Nanobody design against an ImmA/IrrE family metallo-endopeptidase

A tryptophan on one of the target's helices lies at the heart of this site, with several side chains of the starting nanobody (VHH) gathered around it. The target is an ImmA/IrrE family metallo-endopeptidase from Brachybacterium, possibly a single domain of it. All structures here are computed, and every gain, loss or tie is an estimate rather than a measurement.

Target sequence: MDQPDQARWHEGVQIISVRHGMSERRTVSVIAHELGHWWHADWCSTGAGERRAWRFAGQLLVDPVEYAAAEQEHPSAGAIARALGVLTDVIHGYRATLRA

Starting nanobody: QVQLVESGGGSVQAGGSLRLSCAASGSILSFLAVGWFRQAPGKEREGVAALIIERGATYYADSVKGRFTVSLDNAKNTVYLQMNSLKPEDTALYYCAALEISSLYNGRIRLKNYWGQGTQVTVSA

In silico complex, binder last:
Amino acid sequence: MDQPDQARWHEGVQIISVRHGMSERRTVSVIAHELGHWWHADWCSTGAGERRAWRFAGQLLVDPVEYAAAEQEHPSAGAIARALGVLTDVIHGYRATLRA
Amino acid sequence: QVQLVESGGGSVQAGGSLRLSCAASGSILSFLAVGWFRQAPGKEREGVAALIIERGATYYADSVKGRFTVSLDNAKNTVYLQMNSLKPEDTALYYCAALEISSLYNGRIRLKNYWGQGTQVTVSA
Repeated sequence: MDQPDQARWHEGVQIISVRHGMSERRTVSVIAHELGHWWHADWCSTGAGERRAWRFAGQLLVDPVEYAAAEQEHPSAGAIARALGVLTDVIHGYRATLRA
Repeated sequence: QVQLVESGGGSVQAGGSLRLSCAASGSILSFLAVGWFRQAPGKEREGVAALIIERGATYYADSVKGRFTVSLDNAKNTVYLQMNSLKPEDTALYYCAALEISSLYNGRIRLKNYWGQGTQVTVSA
């Protein structure tokens, strides 16, 4: 499985490398993750910064009603991610918002 | 080349209201996100309110939730920030920002961030 590309954050320019022909799941998830960096103004890549960005992606992409229904049918985060059309990291991020 | 121009800032007493405007030279619907950031003297710039265009979702800083509303008037190509129940701690330079996908080249997506010049909001006790 390809690793998600990580955008280089700096003044006025962000570069995200997404391979042409990548799945819609990967594309939407990576863009939502980068929106998280934009919102939090994360100028340095850190573990906390990455966790905040995935939480943001989870909040943006995951509908609580659809998540609850998917969780009943698919207990694992990977299966839920496939059912909701996102990467597993998005589901981890969403779950993190529930524990806060 | 996209330009963002803020207006509507000023001085107001605590408890008052202001509406900020951000006019864009290009179509706002073409952005991934548009929103408002602020920076008080000696502090880091922080997100205030954002509209995620593709999803139609709004996102607010906890400190302004319930008091501020971000909105879009597509006909006027303008983003608004309605600020109610203003507090002295809301005093800051407010920036309009927009994020776009600027190119797809060699399998890469490039994001470009645009900023306005800022408009000052001052809230006195």

Numbering runs sequentially along each chain, not by an antibody scheme. The tryptophan is the target's Trp38, initially contacted by the binder's Ala33, Phe37, Ala50, Leu99 and Asn113. All swaps are in the binder, and each step is made on and compared with the current lead, at first the starting design.

Step 1. A50G in CDR2, with L99Y and L111P in CDR3, underperforms in silico. Gly50 gives up alanine's packing on the target's Trp38 and Trp39, while Tyr99 spreads from Trp38 to Glu34 and Leu35. Proline has no backbone NH to donate, and position 111 loses its backbone hydrogen bond with the target's Gln14. The pose shifts, and no one swap can be blamed.

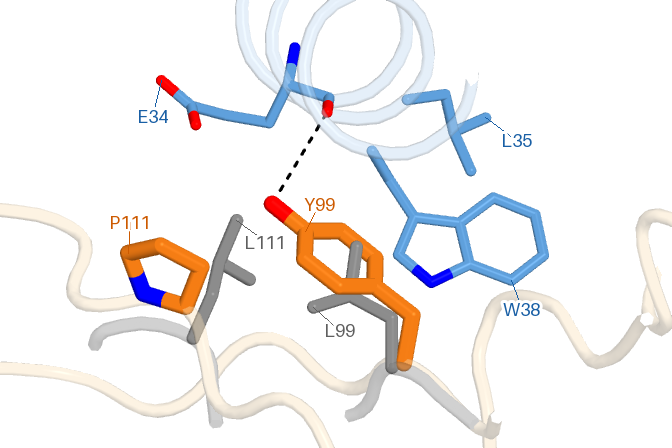
L99Y and L111P near Glu34, Leu35 and Trp38, with the old binder laid onto the new pose, old side chains gray, new ones orange and target residues blue. Dashes in these pictures mark polar contacts in a single prediction; the description keeps to bonds found in a majority of the models.

Step 2. L99A and R108N, both in CDR3, come out ahead in the prediction and give a new lead. Ala99 still packs on the target's Trp38, while Asn108 drops arginine's contact with Ser17. The binder settles differently: CDR3 loses backbone bonds to the target's Gln14 and Ile16, Leu111 now lies against Glu34, Leu35 and Trp38, and CDR2 reaches Arg8 and Trp9. A smaller residue at 99 may permit this fit, though neither swap is tested alone.

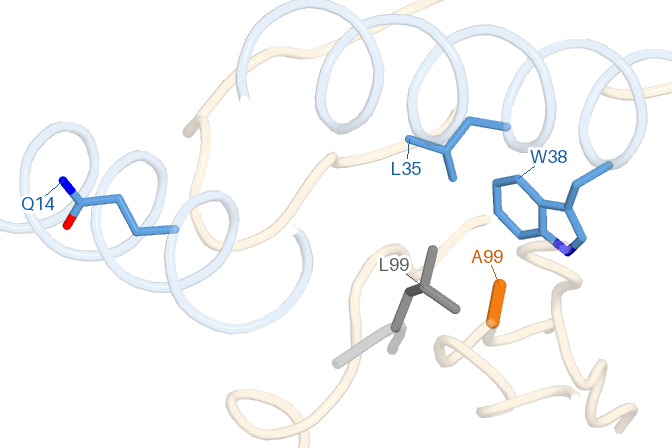
L99A with the target's Gln14, Leu35 and Trp38.

Step 3. I52Y in CDR2 is inferior by the score. Tyrosine keeps isoleucine's contacts with the target's Leu35 and Leu60 and adds Ile31, but the binder's Arg55 loses its hydrogen bond to the Leu60 backbone. The large ring probably nudges the loop out of place.

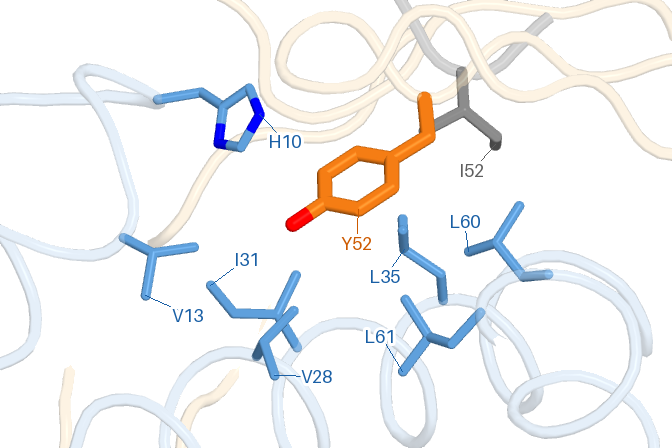
I52Y among target residues including Ile31, Leu35 and Leu60.

Step 4. E54H in CDR2 and S103I in CDR3 leave the score about level, so the current lead stays. His54 keeps the packing on the target's Arg8 and Trp9 without glutamate's negative charge near Asp5, and Ile103 rests on His20, which serine only grazed. The binder's Ile52 loses contact with the target's Leu60, perhaps offsetting these changes.

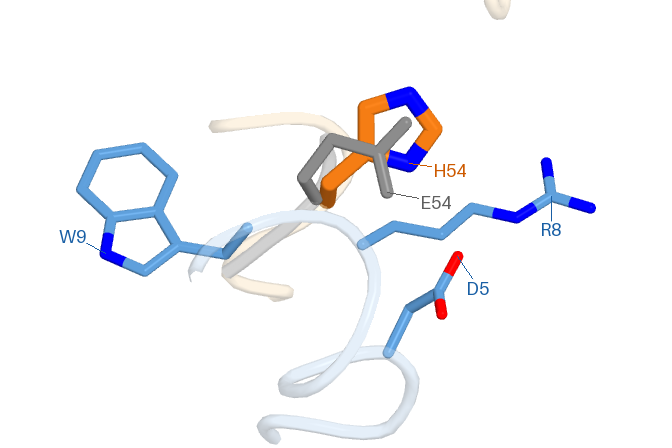
E54H beside the target's Asp5, Arg8 and Trp9.

Step 5. With A98G and I101F in CDR3, the prediction ends in a near tie, and neither is kept. Position 98 only brushes the target's Trp38 either way. Phe101 holds Ile16 but trades Ile31 for His20, and the binder's Leu32 comes off the target's Ile31 and Leu35, so packing is rearranged with no net benefit.

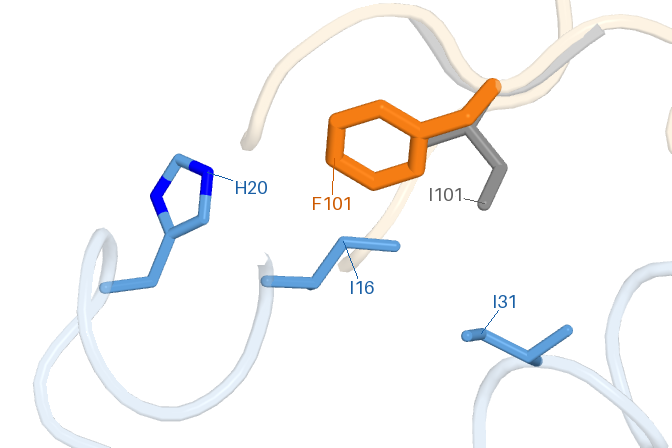
I101F with the target's Ile16, His20 and Ile31.

Step 6. A99F, I101V and L111A, all in CDR3, come out behind in the prediction. Phe99 extends onto the target's Glu34 and Leu35, but Ala111 surrenders nearly all of leucine's packing on the same helix, and Val101 loses Ile16 and most of its hold on Ile31. Bulk at 99 apparently cannot make up for trimming the other two.

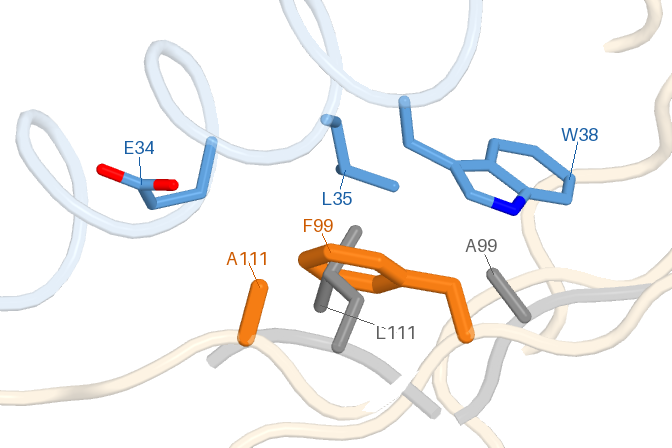
A99F and L111A against the target's Glu34, Leu35 and Trp38.

Step 7. I52D underperforms in silico. Aspartate hardly reaches the target's Leu35 and Leu60, where isoleucine packed, and the binder's Arg55 again loses its bond to Leu60. A short, charged side chain is likely a poor match for two leucines.

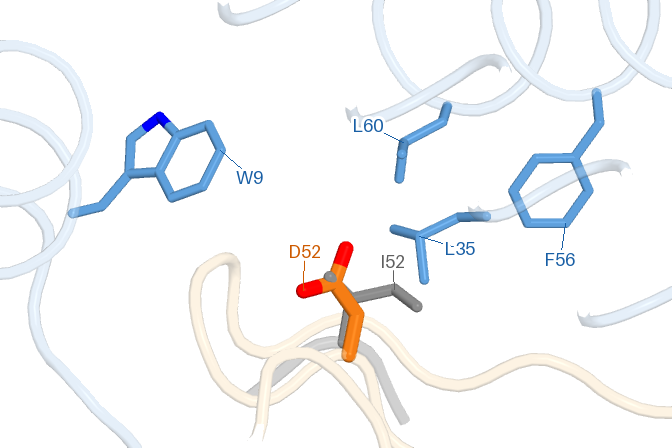
I52D near the target's Trp9, Leu35, Phe56 and Leu60.

Step 8. G56S in CDR2, with A98S and L111F in CDR3, is inferior by the score. The serines make only glancing contact, with the target's Asp5 and Trp38 respectively. Phe111 keeps Glu34 and Leu35 but leaves Trp38, and the binder's Asn113 loses its hydrogen bond to that tryptophan. A looser grip on Trp38 is a plausible cause.

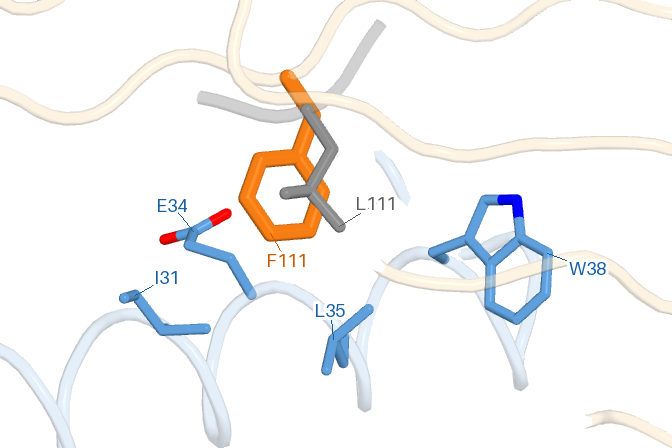
L111F with the target's Ile31, Glu34, Leu35 and Trp38.

Step 9. R110I in CDR3 makes no real difference in silico and is not carried forward. Arginine only skims the target's Glu34 and isoleucine has no steady contact, which suggests this position contributes little.

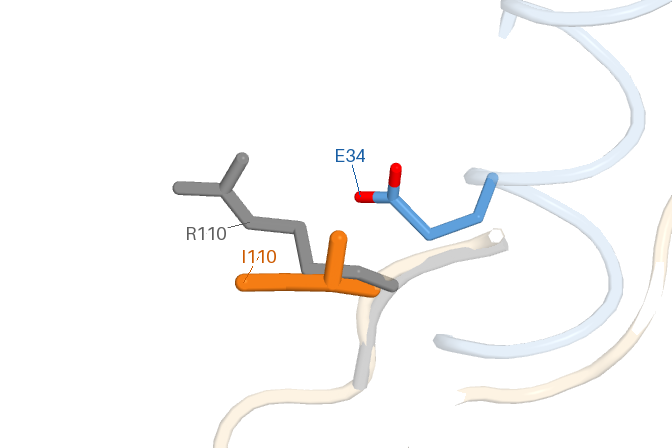
R110I near the target's Glu34.

Step 10. L111Y and N113V in CDR3 come out far behind in the prediction. Tyr111 leaves the target's Leu35 and extends to His37 and Trp43, while Val113 replaces the hydrogen bond to Trp38 with packing on Trp38 and Trp43. Across the site, CDR2 loses contacts with the target's Arg8 and Leu61, so the added bulk may disturb how the whole binder sits.

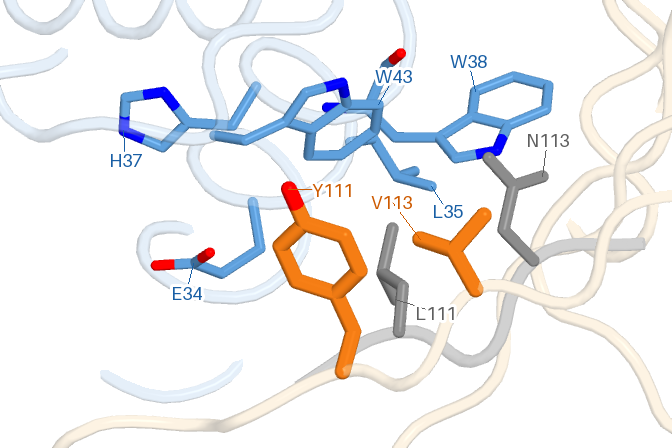
L111Y and N113V with the target's Glu34, Leu35, His37, Trp38 and Trp43.

Step 11. R55Y in CDR2 and N108Q in CDR3 score about the same as the current lead, which stays. Tyr55 preserves the packing on the target's Trp9, Leu60 and Leu61 but not arginine's hydrogen bonds to the two leucines' backbone. Gln108 just brushes His20. A broad ring seems able to stand in for arginine, so losing those bonds need not be costly in itself.

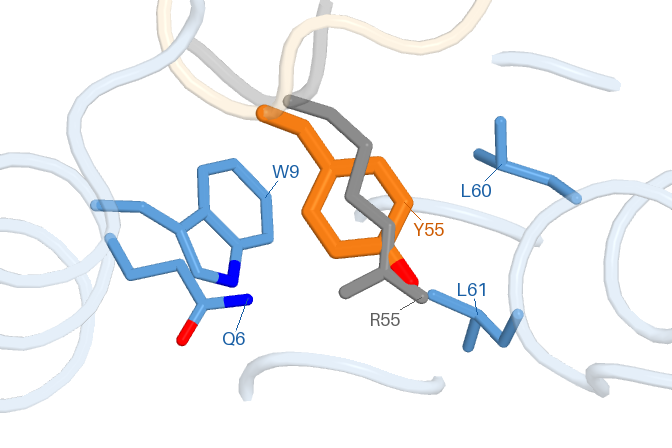
R55Y with the target's Gln6, Trp9, Leu60 and Leu61.

Step 12. E54Q in CDR2, with N106D and N113T in CDR3, outperforms the current lead in silico and replaces it. Gln54 keeps the packing on the target's Arg8 and Trp9 and removes the like charge near Asp5. Thr113 packs on Trp38 instead of hydrogen bonding to it, and position 106 has no steady contact before or after. Charge relief may help, but it brought no net gain in step 4, and the credit cannot be divided.

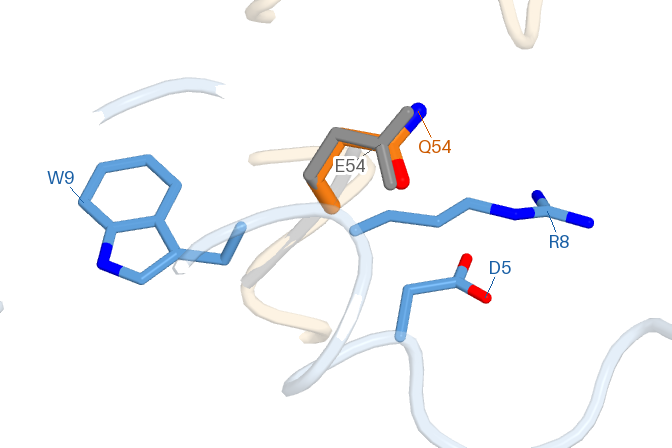
E54Q beside the target's Asp5, Arg8 and Trp9.

Step 13. I52D and Q54E in CDR2 are far inferior by the score. Asp52 loses the target's Leu60 and scarcely meets Leu35, while Glu54 keeps Trp9 but loses Arg8. The binder's Arg55 and Tyr59 also lose hydrogen bonds to the target's backbone. I52D is already harmful alone, and a second acid in the loop may compound the damage.

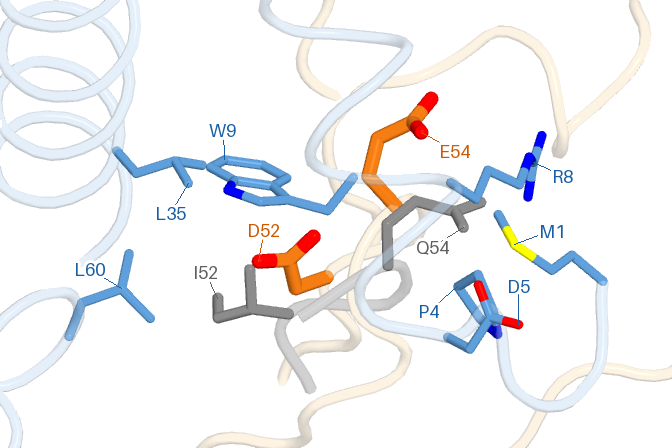
Q54E and I52D with target residues including Asp5, Arg8, Trp9, Leu35 and Leu60.

Step 14. Y59F in CDR2 is superior by the score and becomes the current lead. The ring still packs on the target's Trp39, Phe56, Gln59 and Leu60, and only the hydrogen bond to the Leu60 backbone goes. The contacts do not explain the gain, though a hydroxyl may cost more to bury on this largely nonpolar patch than its bond repays.

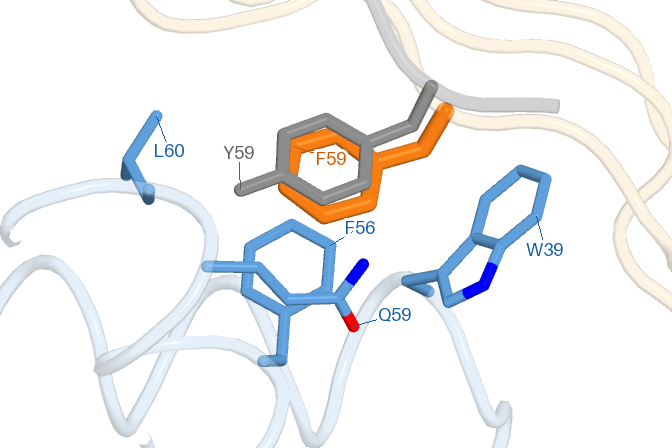
Y59F against the target's Trp39, Phe56, Gln59 and Leu60.

Step 15. L32V in CDR1, with I52L and R55I in CDR2, underperforms by a wide margin in silico. Val32 loses the target's Ile31 and retains little of Leu35. Leu52 keeps isoleucine's partners, while Ile55 loses Leu61 and arginine's backbone bonds. The shorter side chains at 32 and 55 are the likelier causes.

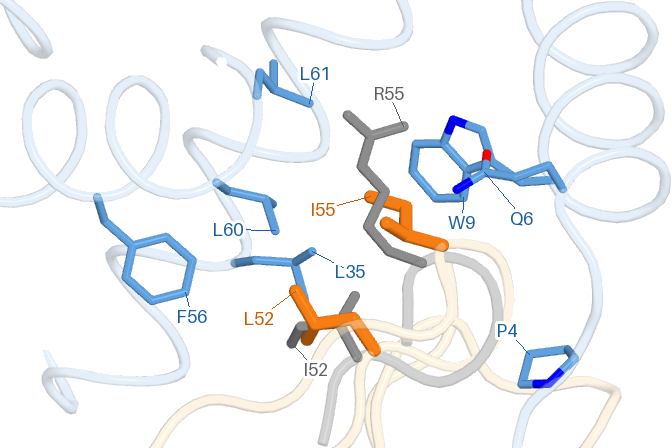
R55I and I52L with target residues including Trp9, Leu35, Leu60 and Leu61.

Step 16. Q54N in CDR2, with S103N and L111K in CDR3, comes out far behind in the prediction. Asn54 loses the target's Trp9, and Asn103 picks up Thr27. Lys111 forms a salt bridge with Glu34 and hydrogen bonds with Gln14, but abandons Leu35 and Trp38. The pose shifts, taking the binder's Arg55 off Trp9, and the new polar bonds apparently do not repay the lost packing.

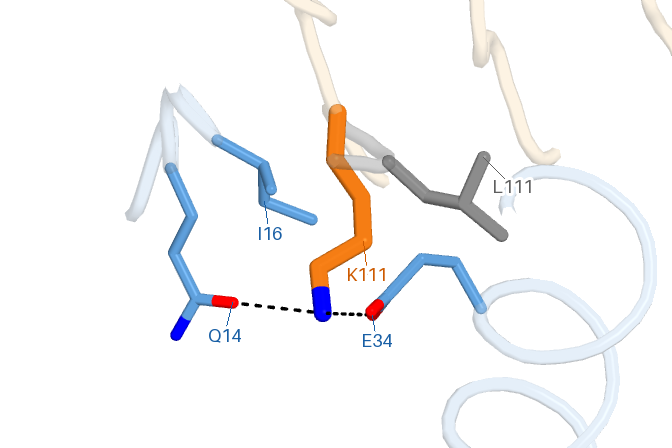
L111K with the target's Gln14, Ile16 and Glu34, the old binder laid onto the new pose.

The best design is the lead from step 14, carrying E54Q, Y59F, L99A, N106D, R108N and N113T. It is far superior to the start by the score, and its interface is predicted with confidence.

Final nanobody: QVQLVESGGGSVQAGGSLRLSCAASGSILSFLAVGWFRQAPGKEREGVAALIIQRGATFYADSVKGRFTVSLDNAKNTVYLQMNSLKPEDTALYYCAAAEISSLYDGNIRLKTYWGQGTQVTVSA

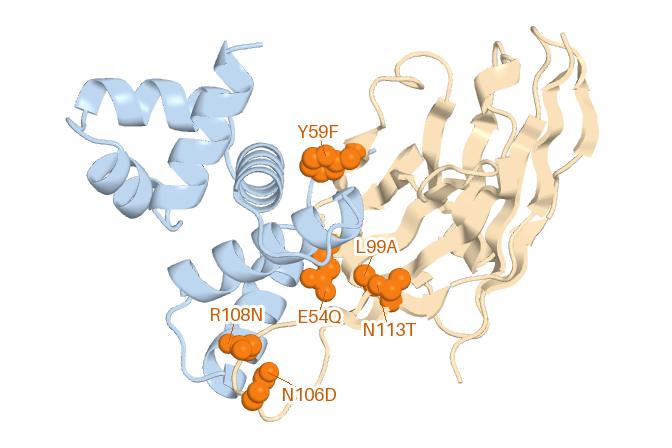
The whole final complex, with the target pale blue, the binder pale orange and side chains that differ from the start as orange spheres.

The predictions favor closely fitted nonpolar cover for the target's Leu35, Trp38, Trp39 and Leu60. Around Trp38, the binder does best with small Ala99 and Thr113 alongside the unchanged Ala33, Phe37 and Ala50. Leu111 spans the target's Glu34, Leu35 and Trp38, and every design replacing it falls behind, though always with other swaps present. The binder's Leu32, Ile101 and Ile109 extend the cover toward the target's Ile31 and Ile16.

In CDR2, the clearest predicted preferences are isoleucine over tyrosine or aspartate at 52, and phenylalanine over tyrosine at 59. Facing the target's Trp9, neutral glutamine appears to suit 54, with a long or broad side chain such as arginine or tyrosine at 55. The predictions argue against a charge at 52, aromatic bulk at 99 or 111, and trading nonpolar packing for new polar bonds.